Side-chain swaps in a minibinder against a DUF6036 protein

The target was a DUF6036 domain-containing protein from an Acidobacteriota bacterium.

Target sequence: MPVDQETHALPSPWKEFLSELDDMLTEPVELHCIGGFVLTLFYGLPRTTGDIDYYTAIPPNLDLDAMAGQGSALHGKHKVWLHRVGVANLPEDYTTRLSEMASGQFKRLKILAPDAYDCILSKLERASPKDRDDADYLFRSQKLDAQVLRDRYKNELRHNLIGKIEWHDQTLELWIDIFTAPR

Starting binder: SLSKMSREQIEAYAKLYKENVPVPPEQGKAEFKELMLAVLKYRGGATDAELAGYADIIQEIADEFF

No experiment stands behind the structures or binding outcomes described here; all are predictions.

The first variant applied Y13R+N20H+E31Y+R43K to the starting binder, which served as the template, the best design so far. Binder Y13 lay against target W167, Q170 and L174 and hydrogen-bonded to T171. Binder N20 touched target K164 and W167, E31 touched P129, and R43 formed a salt bridge with D177. Our calculations indicated that these swaps strongly disfavored complex formation. No reliable binding geometry emerged. Replacing an aromatic ring with a charge beside W167 may have been costly, but the swaps could not be judged separately.

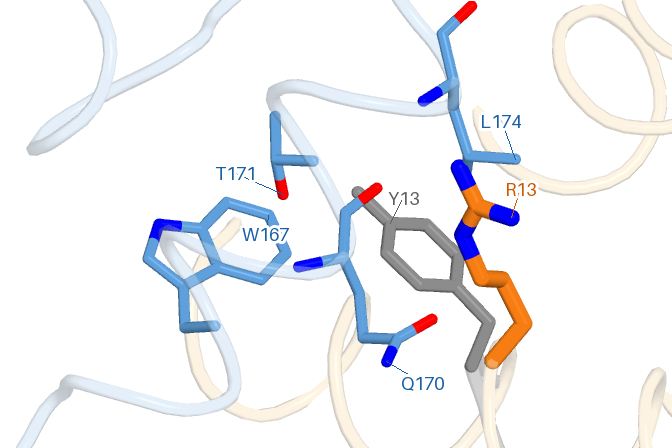
Y13R (old side chain gray, new orange) overlaid on the template's pose, with target W167, Q170, T171 and L174 in blue. Dashes in these pictures mark polar contacts in a single prediction; a bond that most other predictions lack is treated as absent in the text.

In Y13F+L16F+N20M+R43E, binder positions 13, 20 and 43 changed along with L16, which rested on target E166, W167 and Q170. With these swaps, the complex was predicted to form far less readily, and its arrangement was uncertain. Phenylalanine lacks the hydroxyl of Y13, and glutamate at 43 would bring a like charge toward target D177. Either could have contributed.

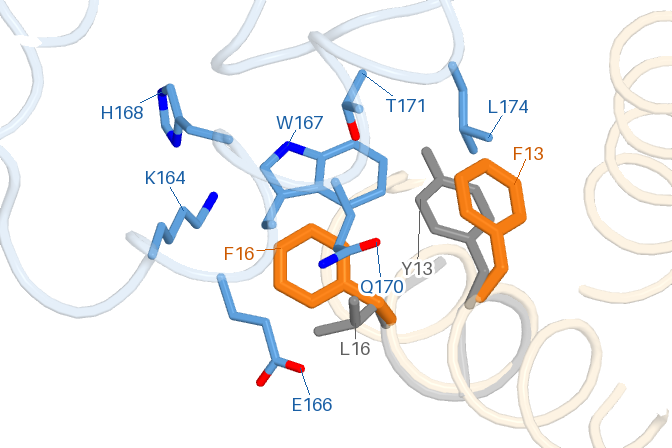
Y13F+L16F overlaid on the template's pose near target E166, W167, Q170 and T171.

L16W+L35Y+Y42N altered binder L16 beside target W167, L35 beside target R132, and Y42 beside target A181. Set against the template, this variant was a much weaker binder in the model and could not be placed with confidence. Larger rings at 16 and 35 may have crowded the interface, while asparagine offered less packing surface at 42.

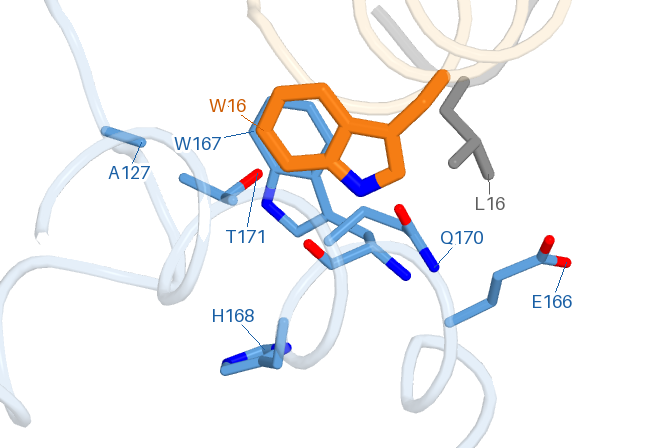
L16W overlaid on the template's pose near target E166, W167 and Q170.

A52E changed an alanine in the binder's third helix that had no lasting contact with the target. Predicted binding stayed about level, and the template was retained. The glutamate also stayed clear of the target, which probably explained the indifference.

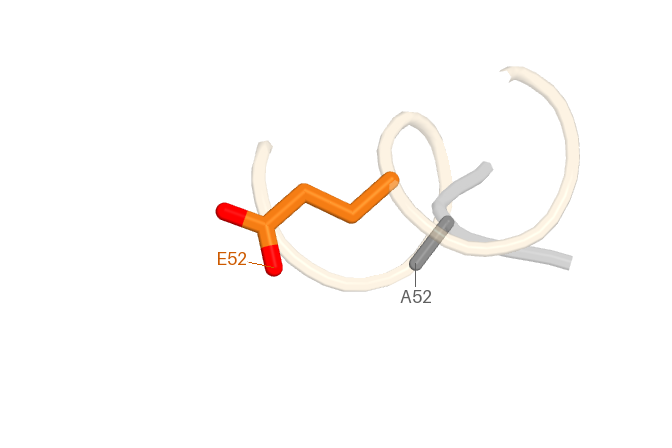
A52E, with no target residue near enough to be drawn.

V39K replaced a valine in the binder's second helix that packed against target L174 and I178. The variant was predicted to bind much worse, with no dependable pose. In this template, a long, charged side chain apparently could not substitute for compact hydrophobic packing.

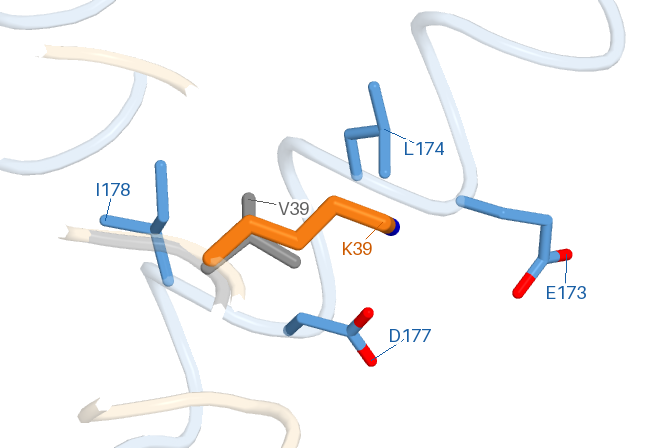
V39K overlaid on the template's pose near target L174, D177 and I178.

N20L+E34N+L35M+Y42F changed binder N20 near target K164 and W167, E34 and L35 at target R132, and Y42 at target A181. The calculations indicated that the combination greatly disfavored association, leaving the binder's position unresolved. Neutral asparagine could not preserve the salt bridge from E34 to R132, although that was only one possible cause.

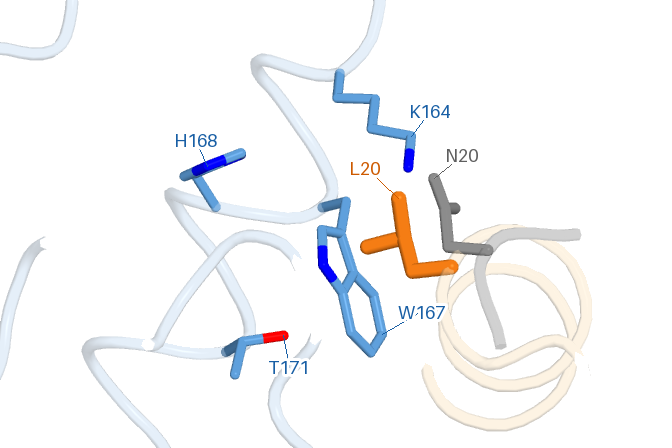
N20L overlaid on the template's pose near target K164 and W167.

N20S+A38L+F66I shortened binder N20 beside target K164 and W167, enlarged A38 beside target I178, and replaced the terminal F66, which lay off the interface. The complex was predicted to form more readily, and this variant became the template. Binder L38 reached target R132 as well as I178, while S20 touched only W167. Binder L16 and E19 picked up target K164, the latter through a salt bridge, and Y13 lost Q170, T171 and L174. Leucine plausibly filled space that alanine had left empty, though its contribution was not isolated.

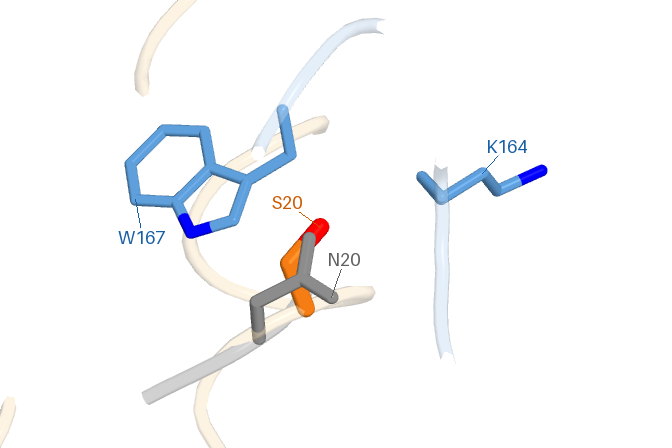
N20S beside target K164 and W167.

R43S removed a binder arginine that now touched target L174 as well as pairing with D177. Relative to the template, this variant was a stronger predicted binder, and it was carried forward. Serine still touched target D177, whose salt bridge passed to binder K4. Binder Y13 regained target Q170 and T171, while L16 and E19 lost some packing. The arginine's ion pair was evidently dispensable, and a smaller side chain may have let the helices settle more comfortably.

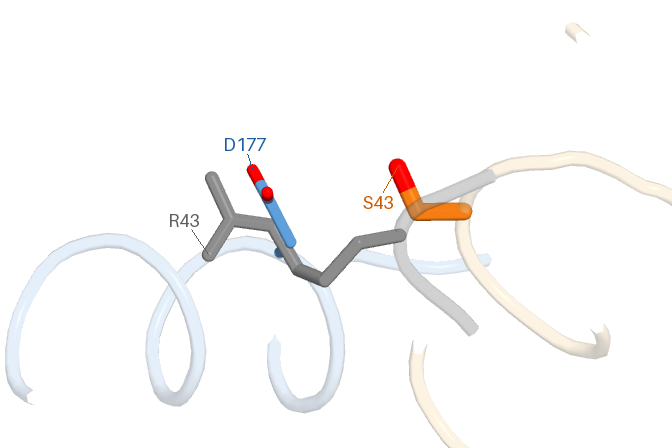
R43S beside target D177, with the earlier binder overlaid on the new pose.

A55E altered another third-helix alanine that made no steady contact with the target. Computed binding was essentially flat, so the swap was set aside. E55 remained off the interface. Binder L16 and E19 recovered their packing, while K4 lost target D177 and Y13 lost Q170 and T171, suggesting that these contacts could be traded at little cost.

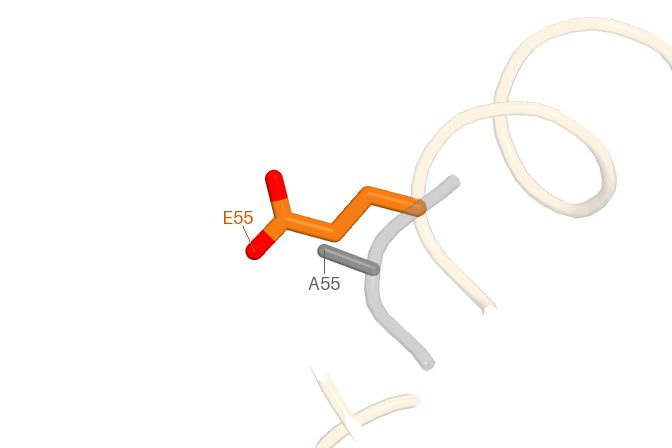
A55E, with no target residue within drawing range.

K4N+E19A+E31H+L38F replaced binder K4, paired with target D177; E19, then without a stable partner; E31, on target P129; and L38, on target I178. The variant was expected to bind far worse, and the model settled on no clear complex. A rigid ring may have fitted position 38 less well than leucine, but the swaps also removed several charges.

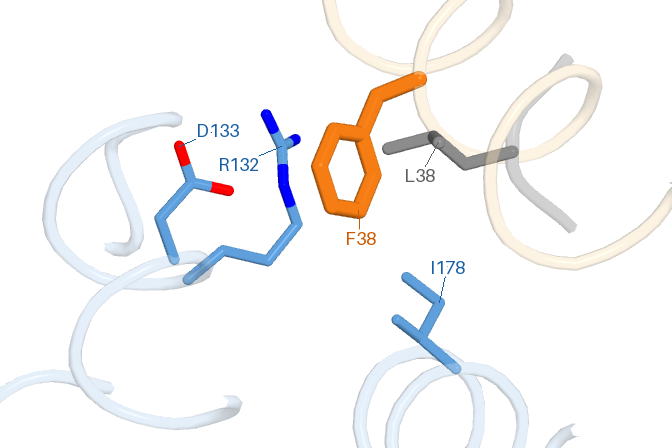
L38F near target R132, D133 and I178.

K4N+E34W+M36V+Y42Q altered binder K4 and E34, the salt-bridge partners of target D177 and R132, respectively. It also changed M36, which grazed target L174, and Y42, which lay against A181 and R183. Our calculations indicated that complex formation was heavily disfavored, and they gave no trustworthy structure. The loss of ion pairs and of tyrosine packing offered plausible but inseparable explanations.

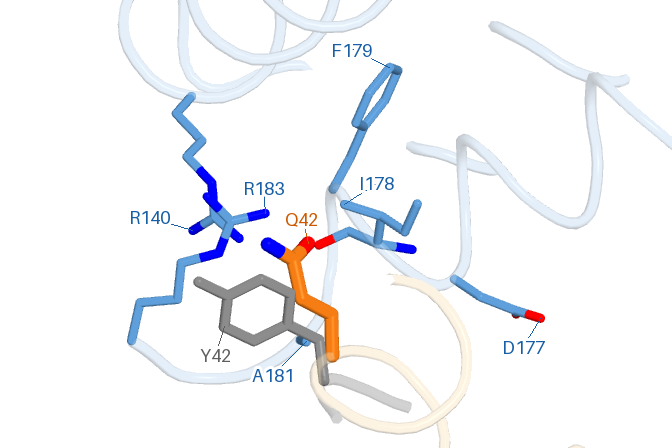
Y42Q overlaid on the template's pose near target D177, I178, A181 and R183.

Y17A+E19Q+E31D+M36R changed binder Y17 on target W167, the unpaired E19, E31 on target P129, and M36 at the fringe of target L174. The complex was predicted to form much less readily, with the binder's orientation undetermined. Alanine would strip away the ring that met W167, and arginine would put a charge near L174, but neither swap was tested alone.

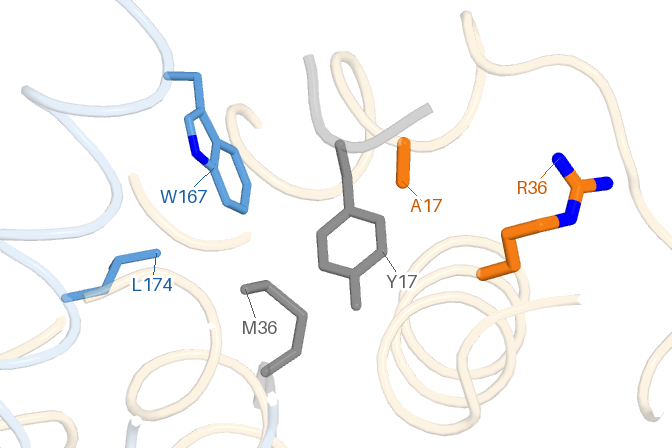
Y17A+M36R overlaid on the template's pose near target W167 and L174.

Q9E+S20N+V39K+A55E changed binder S20, then touching target K164 and W167, and V39, on target L174 and I178, together with the noncontacting Q9 and A55. Set against the template, it was a stronger binder in the calculations and took its place. The restored N20 kept both contacts and hydrogen-bonded to the backbone of target K164. Binder K39 retained only L174, while E9 and E55 stayed off the interface. Binder L16 gained target W167, L35 gained L174 and Y42 gained D177, whereas K4 lost its salt bridge and Y13 lost T171 and L174.

V39K had been strongly unfavorable on its own, so its effect seemed to depend on context. Perhaps binder L38 now covered target I178, or removing R43 had made room for another positive charge. No single swap could be credited with the gain.

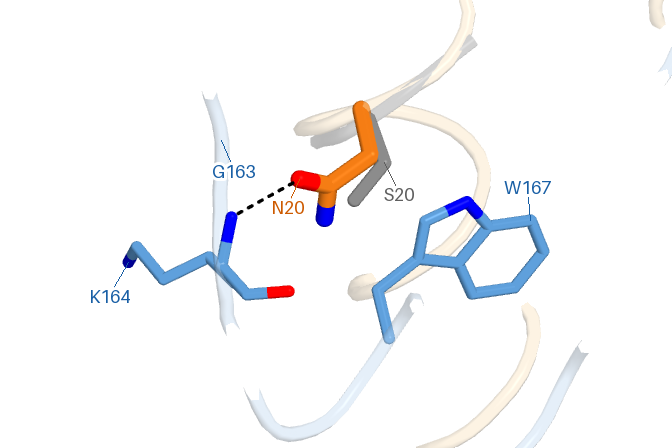
S20N beside target G163, K164 and W167.

L38D placed an acid where the binder's leucine had packed against target R132 and I178. Predicted binding fell sharply, and the swap was discarded. D38 formed a salt bridge with R132 and still touched I178. The ion pair probably could not repay the lost hydrophobic surface and the cost of drawing a carboxylate out of water.

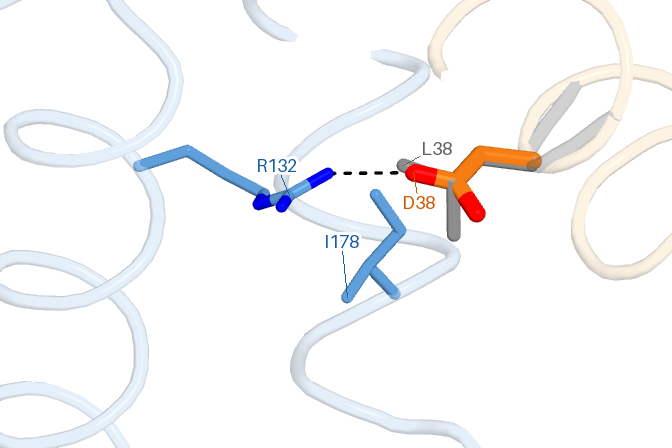
L38D beside target R132 and I178.

S43Y replaced the binder serine that now hydrogen-bonded to target D177. The variant was predicted to bind far worse, and no credible pose was found. Together with R43S, this suggested that position 43 preferred a small polar group and had little room for a ring.

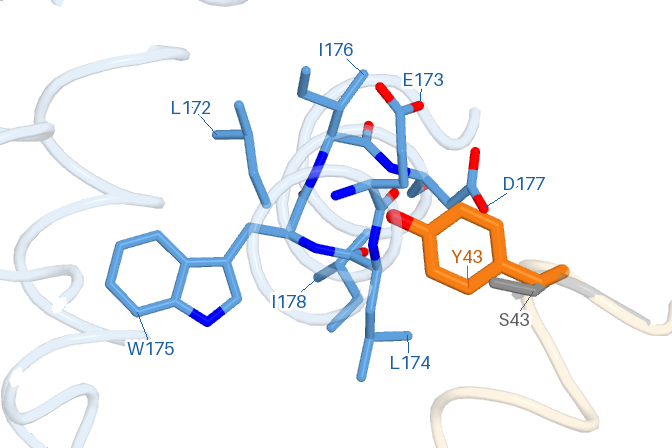
S43Y overlaid on the template's pose near target L174, D177 and I178.

The best design overall was therefore the Q9E+S20N+V39K+A55E variant, which differed from the start by Q9E+A38L+V39K+R43S+A55E+F66I. It was predicted to bind far better than the starting binder, through a confidently modelled interface.

Final binder: SLSKMSREEIEAYAKLYKENVPVPPEQGKAEFKELMLLKLKYSGGATDAELAGYEDIIQEIADEFI

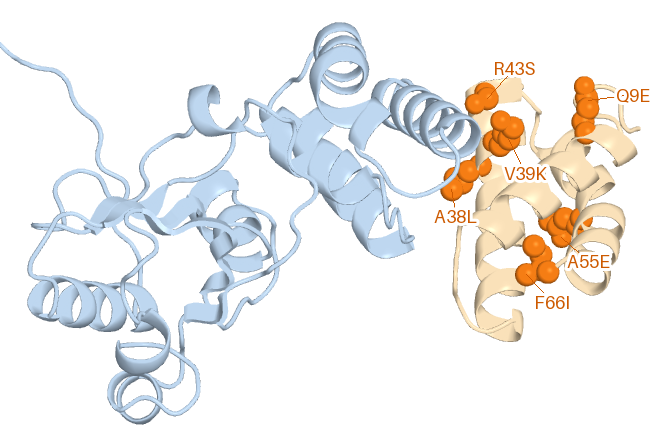
The final complex, with the target pale blue, the binder pale orange and side chains that differ from the start as orange spheres.

The predictions favored a binder that surrounded target W167 with aromatic and aliphatic side chains, supplied by Y13, L16, Y17, V21 and L35, and covered target L174 and I178 with L35, L38, Y42 and K39. Polar contacts completed the interface: binder E19 and N20 met target K164, E34 paired with R132, and S43 hydrogen-bonded to D177, while E31 rested on P129. Many of these positions changed only in combination, or not at all, so their individual requirements remained uncertain.

The clearest predicted preferences were for leucine over aspartate at binder position 38, even at the expense of a salt bridge, and for small, polar serine over arginine or tyrosine at 43. The calculations argued against an acid beside target I178, bulk beside target D177, and lysine at binder position 39 without the accompanying swaps. Single glutamate swaps at binder positions 52 and 55, away from the interface, made little predicted difference.